Researcher: A tryptophan sits among lysines in a helix near the end of our target, small ribosomal subunit protein bS16 from Blochmanniella floridana.

The target sequence is MVRIRLARGGCKKSPFYYIVVTDSRNSRDGRFIERIGFFNPVELDIKKRLRVNLDRVRYWLSNGAQPSDRVFVLIKWSKNVY

The starting nanobody is DVQLQESGGGSVQAGGSLTLSCTASGLTFRNYFLGWYRQAPGKERELIATIFSDGSTYYKDSVQGRFIITRDNTGDNTKSTVTLQMNRLKPEDTAVYYCNTMSTRTLEDTWGQGTRVTVSS

Predicted starting complex, target first:
């Protein structure tokens, strides 16, 4: 099953997340199919805090990918605020 | 097509309560969450509460503990009613409140017409 999830990136004191497309069979390996955005929760500038490539999200949804609830919130924010 | 109808808005004194209701019809099986947004005069529309398909909820910090979102999935495969219980209302809660859903397959948003809430001090 293909999923769209947050993956921890950045350094140990500065949480930073990539928004990634993964195959659930390989998620423990840290492997992913594609990186489609990022979320930096500590960034003060709203325009730099969140980026989602909505065209790639739509592509993967049409191919049956399942976003996590956290990713859905970020998608919704990116459409309505950012 | 999905249609949303809100009700329950009105005027209330500070400290009072109101209950908003949103009836969603025409839902496809994969519309997984319903939410409430609000737009105060001169402000951007903001997400304040949502309920996900698994029953989990999200609340914006400014309403946490005062607002309660619930969903009634009685009966049928295409209808859902979502309720927002608003307690201990403050003048800053004055806004037009909108019901919203977004398809988990297409990302298409559907909005209600809005219901006005006015909180007098």
């Amino acid at each position: 099953m293909v999923r769209i999830r947050l993956a921890r990136g950045g350094c140990k004191k500065s949480p930073f997340y990539y928004i990634v497309v993964t195959d659930s069979r390989n998620s423990r390996d840290g492997r992913f199919i594609e990186r489609i955005g990022f979320f930096n929760p500590v960034e003060l500038d709203i325009k730099k805090r969140l980026r989602v490539n909505l065209d790639r999200v739509r592509y993967w949804l049409s191919n049956g990918a399942q976003p996590s609830d956290r990713v859905f919130v970020l998608i919704k924010w990116s459409k309505n605020v950012y | 097509d999905v249609q949303l109808q809100e009700s329950g808005g009105g005027s209330v004194q500070a400290g009072g309560s109101l209950t908003l209701s949103c009836t969603a019809s025409g839902l496809t099986f994969r519309n997984y969450f319903l939410g409430w947004y609000r737009q105060a005069p001169g402000k951007e529309r903001e997400l304040i509460a949502t309920i996900f398909s698994d029953g989990s909820t999200y609340y914006k910090d400014s309403v946490q503990g005062r607002f309660i979102i619930t969903r009634d999935n009685t009966g049928d495969n295409t209808k859902s009613t979502v309720t927002l219980q608003m307690n201990r209302l403050k003048p800053e809660d004055t806004a037009v409140y909108y019901c919203n859903t977004m398809s988990t397959r297409t990302l298409e948003d559907t909005w209600g017409q809005g219901t006005r809430v006015t909180v007098s001090s």

Modeller: Structures and binding outcomes here are computer predictions, not measurements. Numbering is sequential along each chain, not an antibody scheme. Changes are always in the binder, and the residues they touch are the target's. The starting design has no dependable pose, so its contacts are unknown.

Researcher: Would leucine in place of Phe52 in CDR2, with arginine for Asn100, isoleucine for Thr104 and lysine for Arg105 in CDR3, hurt binding?

Modeller: Yes, it's predicted to hurt. There is still no pose reliable enough to explain why.

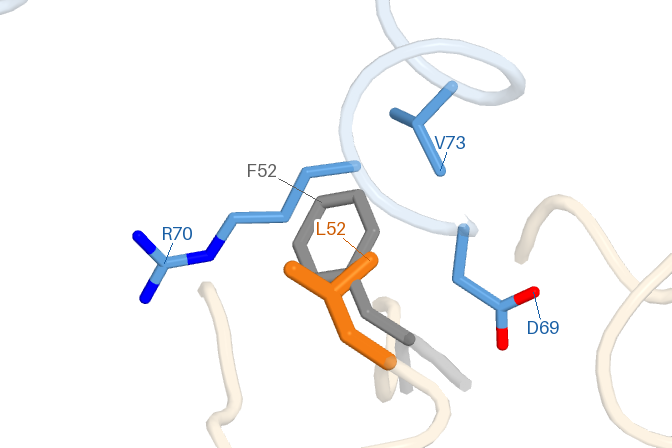
Leucine replacing Phe52 near target Asp69, Arg70 and Val73, with old side chains gray, new ones orange and the target blue. Only one of the repeated predictions is pictured each time, with dashes for its possible hydrogen bonds; the discussion ignores those that don't recur across predictions.

Researcher: Does tyrosine in place of Phe33 in CDR1, with methionine for Phe52, threonine for Leu107 and asparagine for Asp109, hold the target more firmly?

Modeller: No, less firmly, by prediction, and the placement stays uncertain.

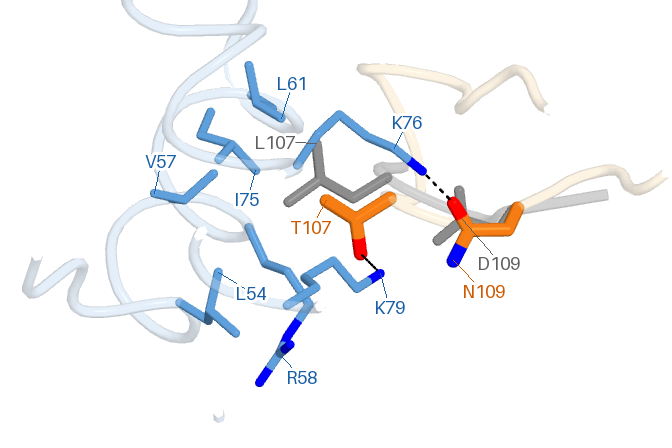
Thr107 and Asn109 near target Leu61, Ile75 and Lys79.

Researcher: Would tyrosine in place of Phe33 alone be a gain or a loss?

Modeller: A predicted loss. It adds only a hydroxyl, and no trustworthy contacts explain the result.

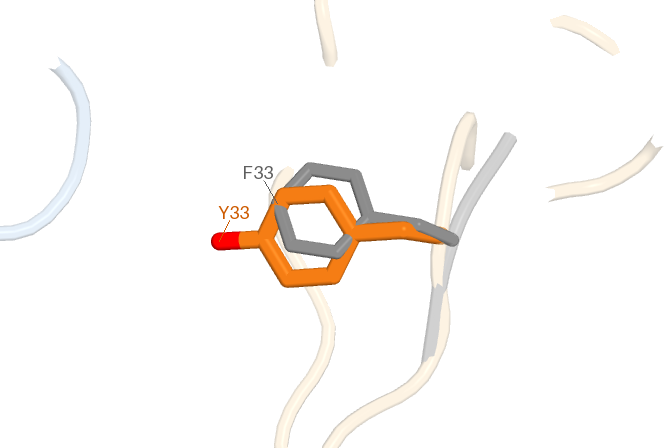
Tyrosine replacing Phe33, with no target residue nearby.

Researcher: Would histidines in place of Phe52 and Asn100, proline for Thr104 and phenylalanine for Leu107 hurt?

Modeller: Yes, binding is expected to weaken, again without a settled pose.

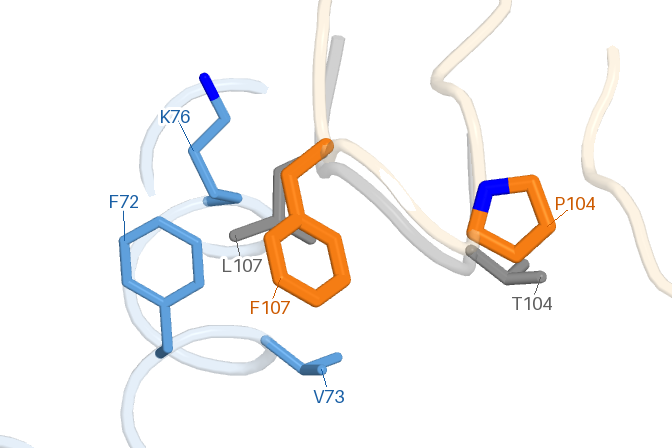
Phe107 and Pro104 near target Phe72, Val73 and Lys76.

Researcher: Do valines in place of Phe33 and Asp54, histidine for Ser103 and glutamine for Asp109 give a firmer hold?

Modeller: Yes, far firmer in the prediction, making this the current lead. A pose emerges: Gln109 lies against target Lys79 and hydrogen-bonds to Asn80, while Val33 grazes Lys76. Val54 and His103 make no lasting contact. Shedding bulk at 33 may let the binder approach, but no change is isolated.

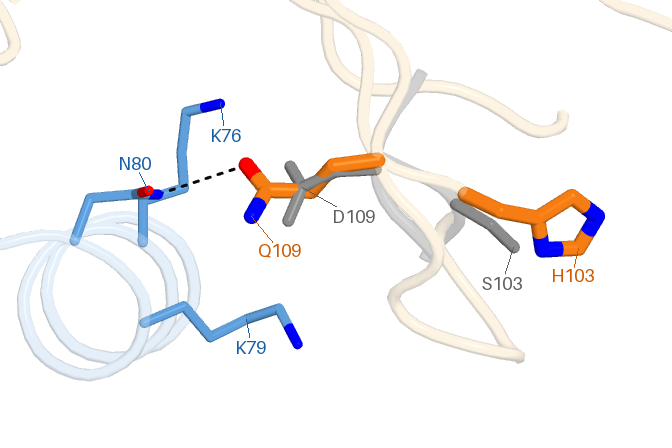
Gln109 and His103 near target Lys76, Lys79 and Asn80.

Researcher: Now Phe52 rests on target Asp69 and Phe72, Tyr58 on Val73, and Arg105 hydrogen-bonds to Gln66 and the backbone of Leu61 and Ala65. Are glycines in place of Phe52 and Arg105, tryptophan for Tyr58 and lysine for Gln109 a gain or a loss?

Modeller: A large predicted loss, and the pose dissolves. Losing arginine's bonds or bringing lysine near target Lys79 could contribute, but the four changes can't be separated.

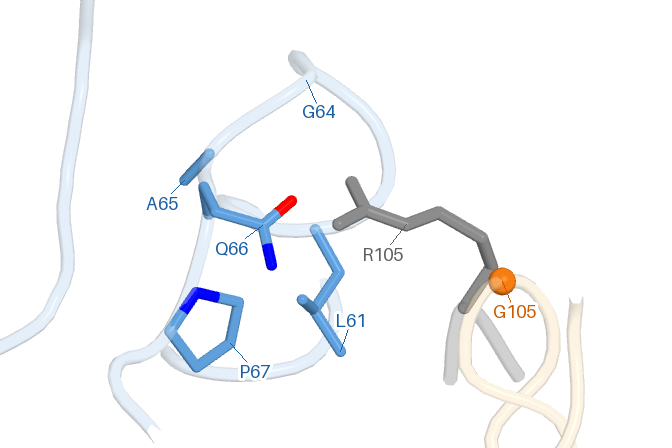
Glycine replacing Arg105 near target Leu61, Ala65 and Gln66.

Researcher: Ser56 hydrogen-bonds to target Asp69, and Met102 contacts Phe72, Ile75 and Lys76. Would asparagine in place of Ser56, alanine for Met102, leucine for Phe52 and glutamate for Gln109 hurt?

Modeller: Yes, it's predicted to hurt badly, leaving no dependable pose. Alanine may be too short to cover the helix as methionine does.

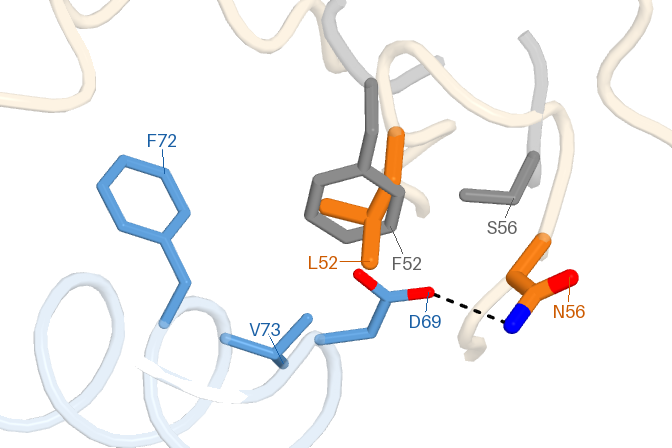
Leu52 and Asn56 near target Asp69, Phe72 and Val73.

Researcher: Val54 has no steady partner, and Thr104 touches target Phe72. Does glycine in place of Val54, with isoleucine for Thr104, methionine for Tyr58 and glutamate for Met102, bind more firmly than the current lead?

Modeller: Yes, more firmly as modelled, so all four carry forward. Glu102 forms salt bridges with target Lys76 and Lys79. Met58 reaches Phe39, Val73, Leu74 and Trp77, Ile104 stays on Phe72, and Gly54 brushes Asp69. Binder Thr50 gains a hydrogen bond to Trp77, though Ser56 loses its bond to Asp69. Complementary charge and a flexible chain fitting a hydrophobic patch plausibly share the credit.

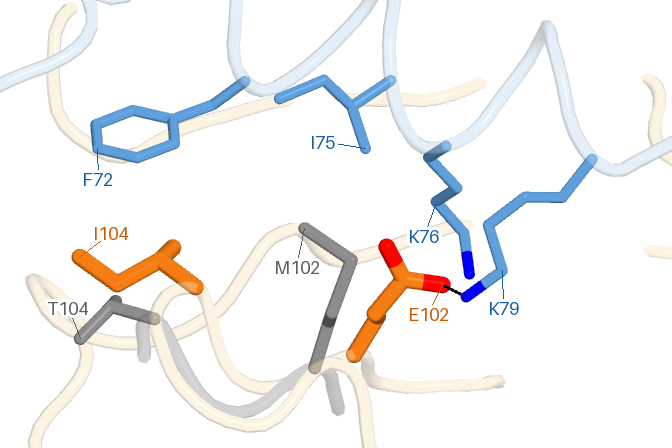
Glu102 and Ile104 near target Phe72, Lys76 and Lys79.

Researcher: Ser56 still touches target Asp69, and Arg105 keeps its bonds. Are isoleucines in place of Ser56 and Met58, asparagine for Gly54 and histidine for Arg105 a gain or a loss?

Modeller: A large computed loss, with no reliable pose. Branched isoleucine may crowd Asp69 or lack methionine's reach, though any of the changes could be responsible.

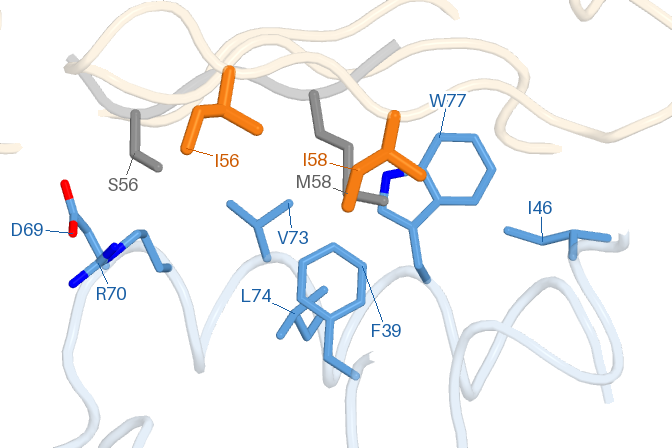
Ile56 and Ile58 near target Phe39, Asp69 and Trp77.

Researcher: Would tyrosine in place of Arg105 alone, at target Leu61, Ala65 and Gln66, hurt?

Modeller: Yes, it's predicted to hurt. Tyrosine leans on Leu61 but makes none of those hydrogen bonds. Arginine donates several at once, which probably suits the backbone oxygens here.

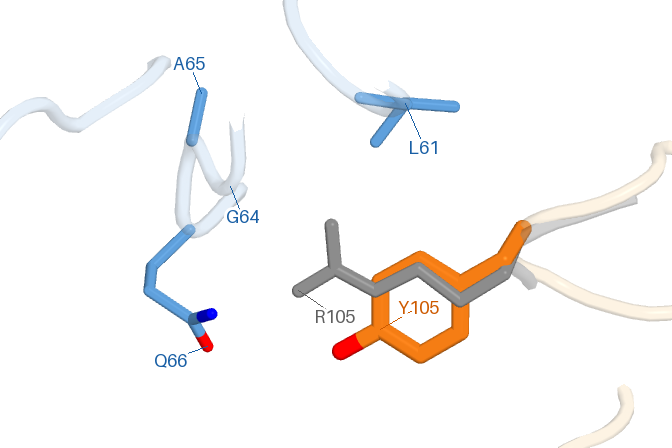
Tyrosine replacing Arg105 near target Leu61, Ala65 and Gln66.

Researcher: Val33 contacts target Phe72 and Lys76, Thr50 contacts Lys76 and Trp77, and Tyr59 grazes Trp77. Does isoleucine in place of Val33, with serines for Thr50 and Tyr59 and arginine for Ser56, tighten the hold?

Modeller: No, the predicted hold is far weaker, and the pose becomes uncertain. Arginine might seem to suit target Asp69, but could be too large here and repelled by neighbouring Arg70. That remains a guess among four changes.

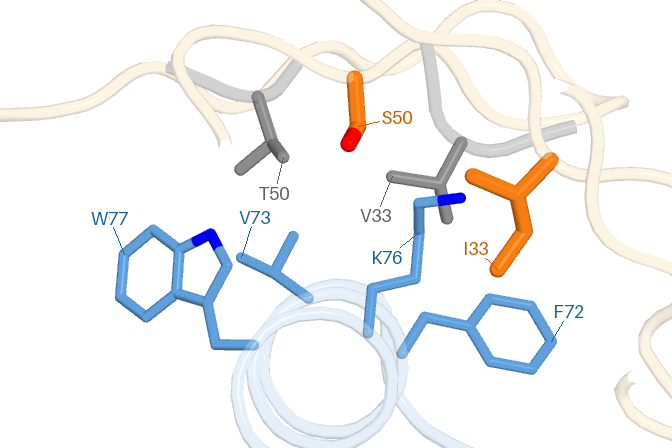
Ile33 and Ser50 near target Phe72, Lys76 and Trp77.

Researcher: Phe52 lies against target Asp69 and Phe72. Is glycine in place of Phe52, by itself, a gain or a loss?

Modeller: A predicted gain, and it becomes the current lead. Glycine only brushes Asp69 and Val73, but the backbone of binder Ser53, Gly55 and Ser56 now hydrogen-bonds to Asp69. The ring probably kept the loop from closing around that carboxylate. The earlier collapse involving Gly52 therefore likely reflects its companion changes or that different background.

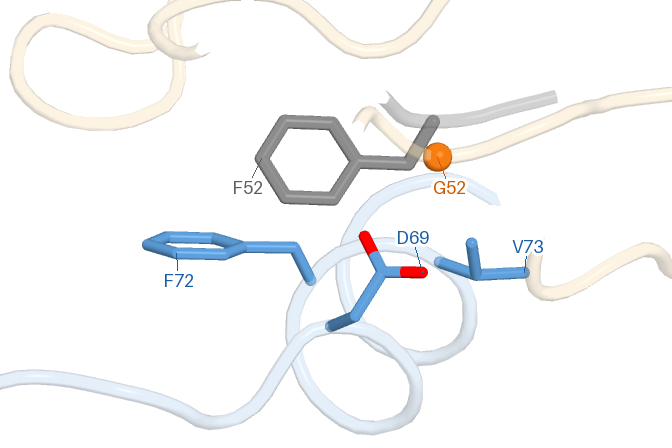
Glycine replacing Phe52 near target Asp69, Phe72 and Val73.

Researcher: Would glycine in place of Val33, which touches target Phe72 and Lys76, and phenylalanine for Thr50, which hydrogen-bonds to Trp77, hurt?

Modeller: No, it should help, actually, and both changes stay. Phe50 gives up that bond but covers target Phe72, Val73 and Lys76, while Gly33 just skims Phe72. Binder Glu102 also reaches Phe72, and Ile104 reaches Pro67. Glycine may clear room for the ring to bury hydrophobic surface.

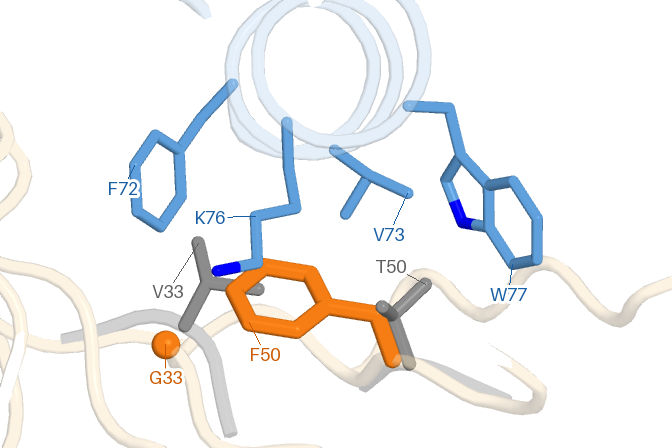
Phe50 and Gly33 near target Phe72, Val73 and Lys76.

Researcher: At those same contacts, do aspartate in place of Gly33 and threonine for Phe50 bind more firmly?

Modeller: No, less firmly, the prediction says. Thr50 recovers its bond to target Trp77, but Asp33 sits against Phe72, and binder Gln109 loses a hydrogen bond to Lys76. Trading aromatic packing for a charge beside a hydrophobic ring is probably unfavourable.

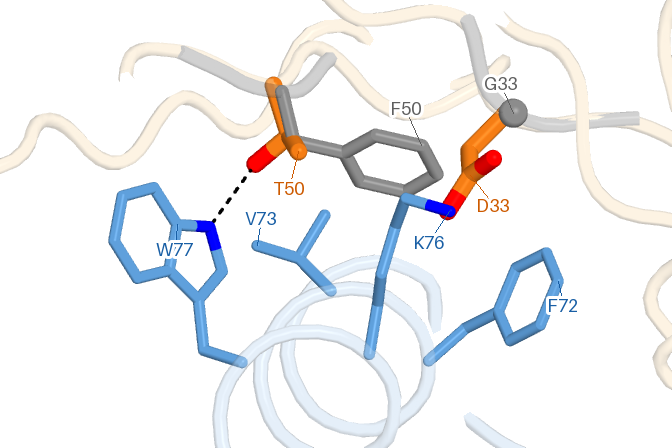
Thr50 and Asp33 near target Phe72, Lys76 and Trp77.

Researcher: Met58 lies on target Phe39, Leu74 and Trp77, and Glu102 bridges both lysines. Are tyrosines in place of Gly33 and Met58, threonine for Phe50 and alanine for Glu102 a gain or a loss?

Modeller: A large predicted loss, with no stable placement. Three well-connected side chains change together, probably costing both packing and charge pairing.

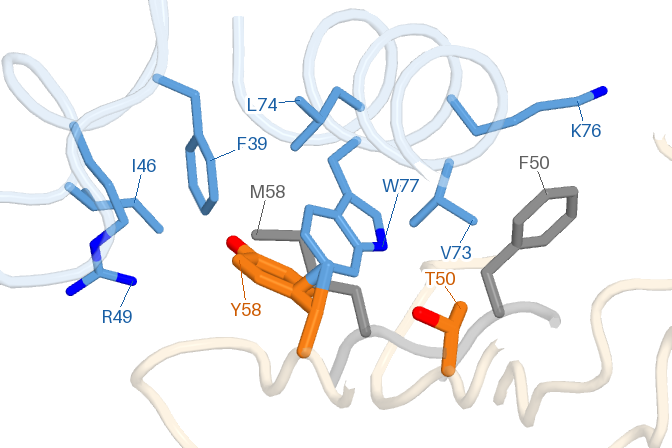
Tyr58 and Thr50 near target Phe39, Val73 and Trp77.

Researcher: Gly52 skims target Asp69, Phe72 and Val73, and Gln109 bonds to Lys76. Would alanine in place of Gly52 and serine for Gln109 hurt?

Modeller: No, likely no real effect on predicted binding, so the current lead stands. Both keep their predecessors' contacts. Binder Ser53 loses its backbone bond to Asp69, while Leu107 gains one to Lys79. A methyl group seems tolerable at 52.

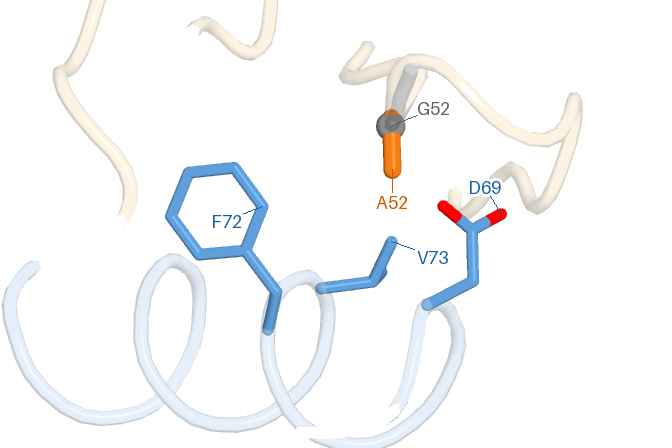
Alanine replacing Gly52 near target Asp69, Phe72 and Val73.

Researcher: Ser53's backbone bonds to target Asp69, and Glu102 touches Phe72 besides the lysines. Do threonine in place of Ser53 and phenylalanine for Glu102 give a firmer hold?

Modeller: No, about as firm by prediction, and neither is kept. Thr53 retains the bond and touches Phe72. Phe102 spreads across Phe72, Ile75, Lys76 and Lys79, and binder Arg105 gains bonds to the target backbone. These additions may offset the lost salt bridges.

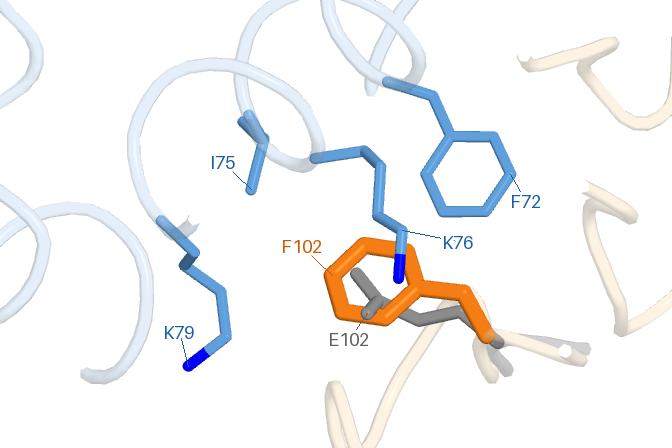
Phenylalanine replacing Glu102 near target Phe72, Lys76 and Lys79.

Researcher: Phe29 has no lasting contact, unlike Phe50, Met58 and Glu102. Is serine in place of Phe29, with threonine for Phe50, tyrosine for Met58 and alanine for Glu102, a gain or a loss?

Modeller: A large predicted loss, with no credible pose. The same three changes at 50, 58 and 102 accompanied the previous collapse, which points to them as a group.

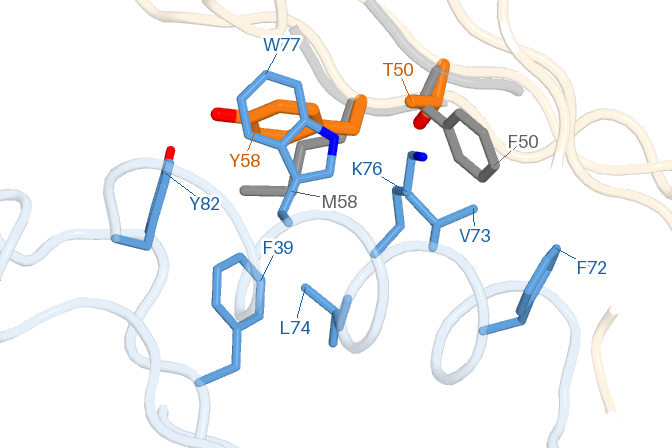
Tyr58 and Thr50 near target Phe39, Lys76 and Trp77.

Researcher: Which design comes out best?

Modeller: The one that acquired Gly33 and Phe50, with a confidently modelled interface and far better predicted binding than the start.

Its sequence is DVQLQESGGGSVQAGGSLTLSCTASGLTFRNYGLGWYRQAPGKERELIAFIGSGGSTMYKDSVQGRFIITRDNTGDNTKSTVTLQMNRLKPEDTAVYYCNTEHIRTLEQTWGQGTRVTVSS

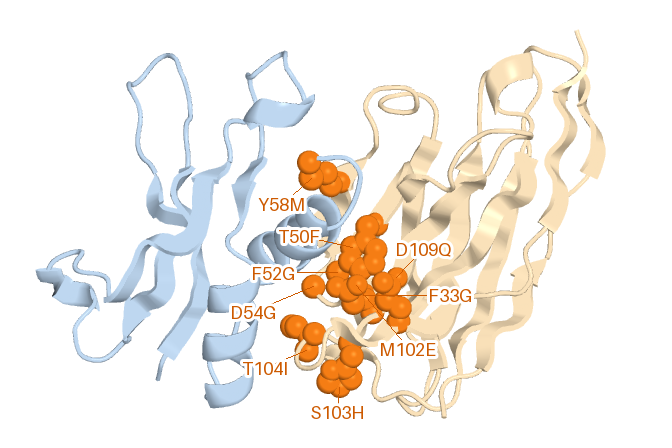
The final complex, target pale blue and binder pale orange, with side chains that differ from the start as orange spheres.

Researcher: What does this target want from a binder?

Modeller: The predictions favor hydrophobic cover for its helix: phenylalanine at binder position 50 over target Phe72 and Val73, flexible methionine at 58 against Phe39, Leu74 and Trp77, and Ile104 and Leu107 on Phe72 and Ile75 respectively. They favor glycine at 33 and glycine or alanine at 52, with the backbone of 53 to 56 cupping target Asp69.

Target Lys76 takes hydrogen bonds from binder Tyr37, Asn100 and a polar residue at 109. Position 102 suits glutamate, pairing with Lys76 and Lys79, or phenylalanine packing against them. Arginine is preferred to tyrosine at 105, although its bonds come and go between designs.

The clearest thing to avoid is a bulky ring at 52. Larger residues at 33 or 56, threonine back at 50 and alanine at 102 also look unfavourable, though that evidence comes mostly from combined changes.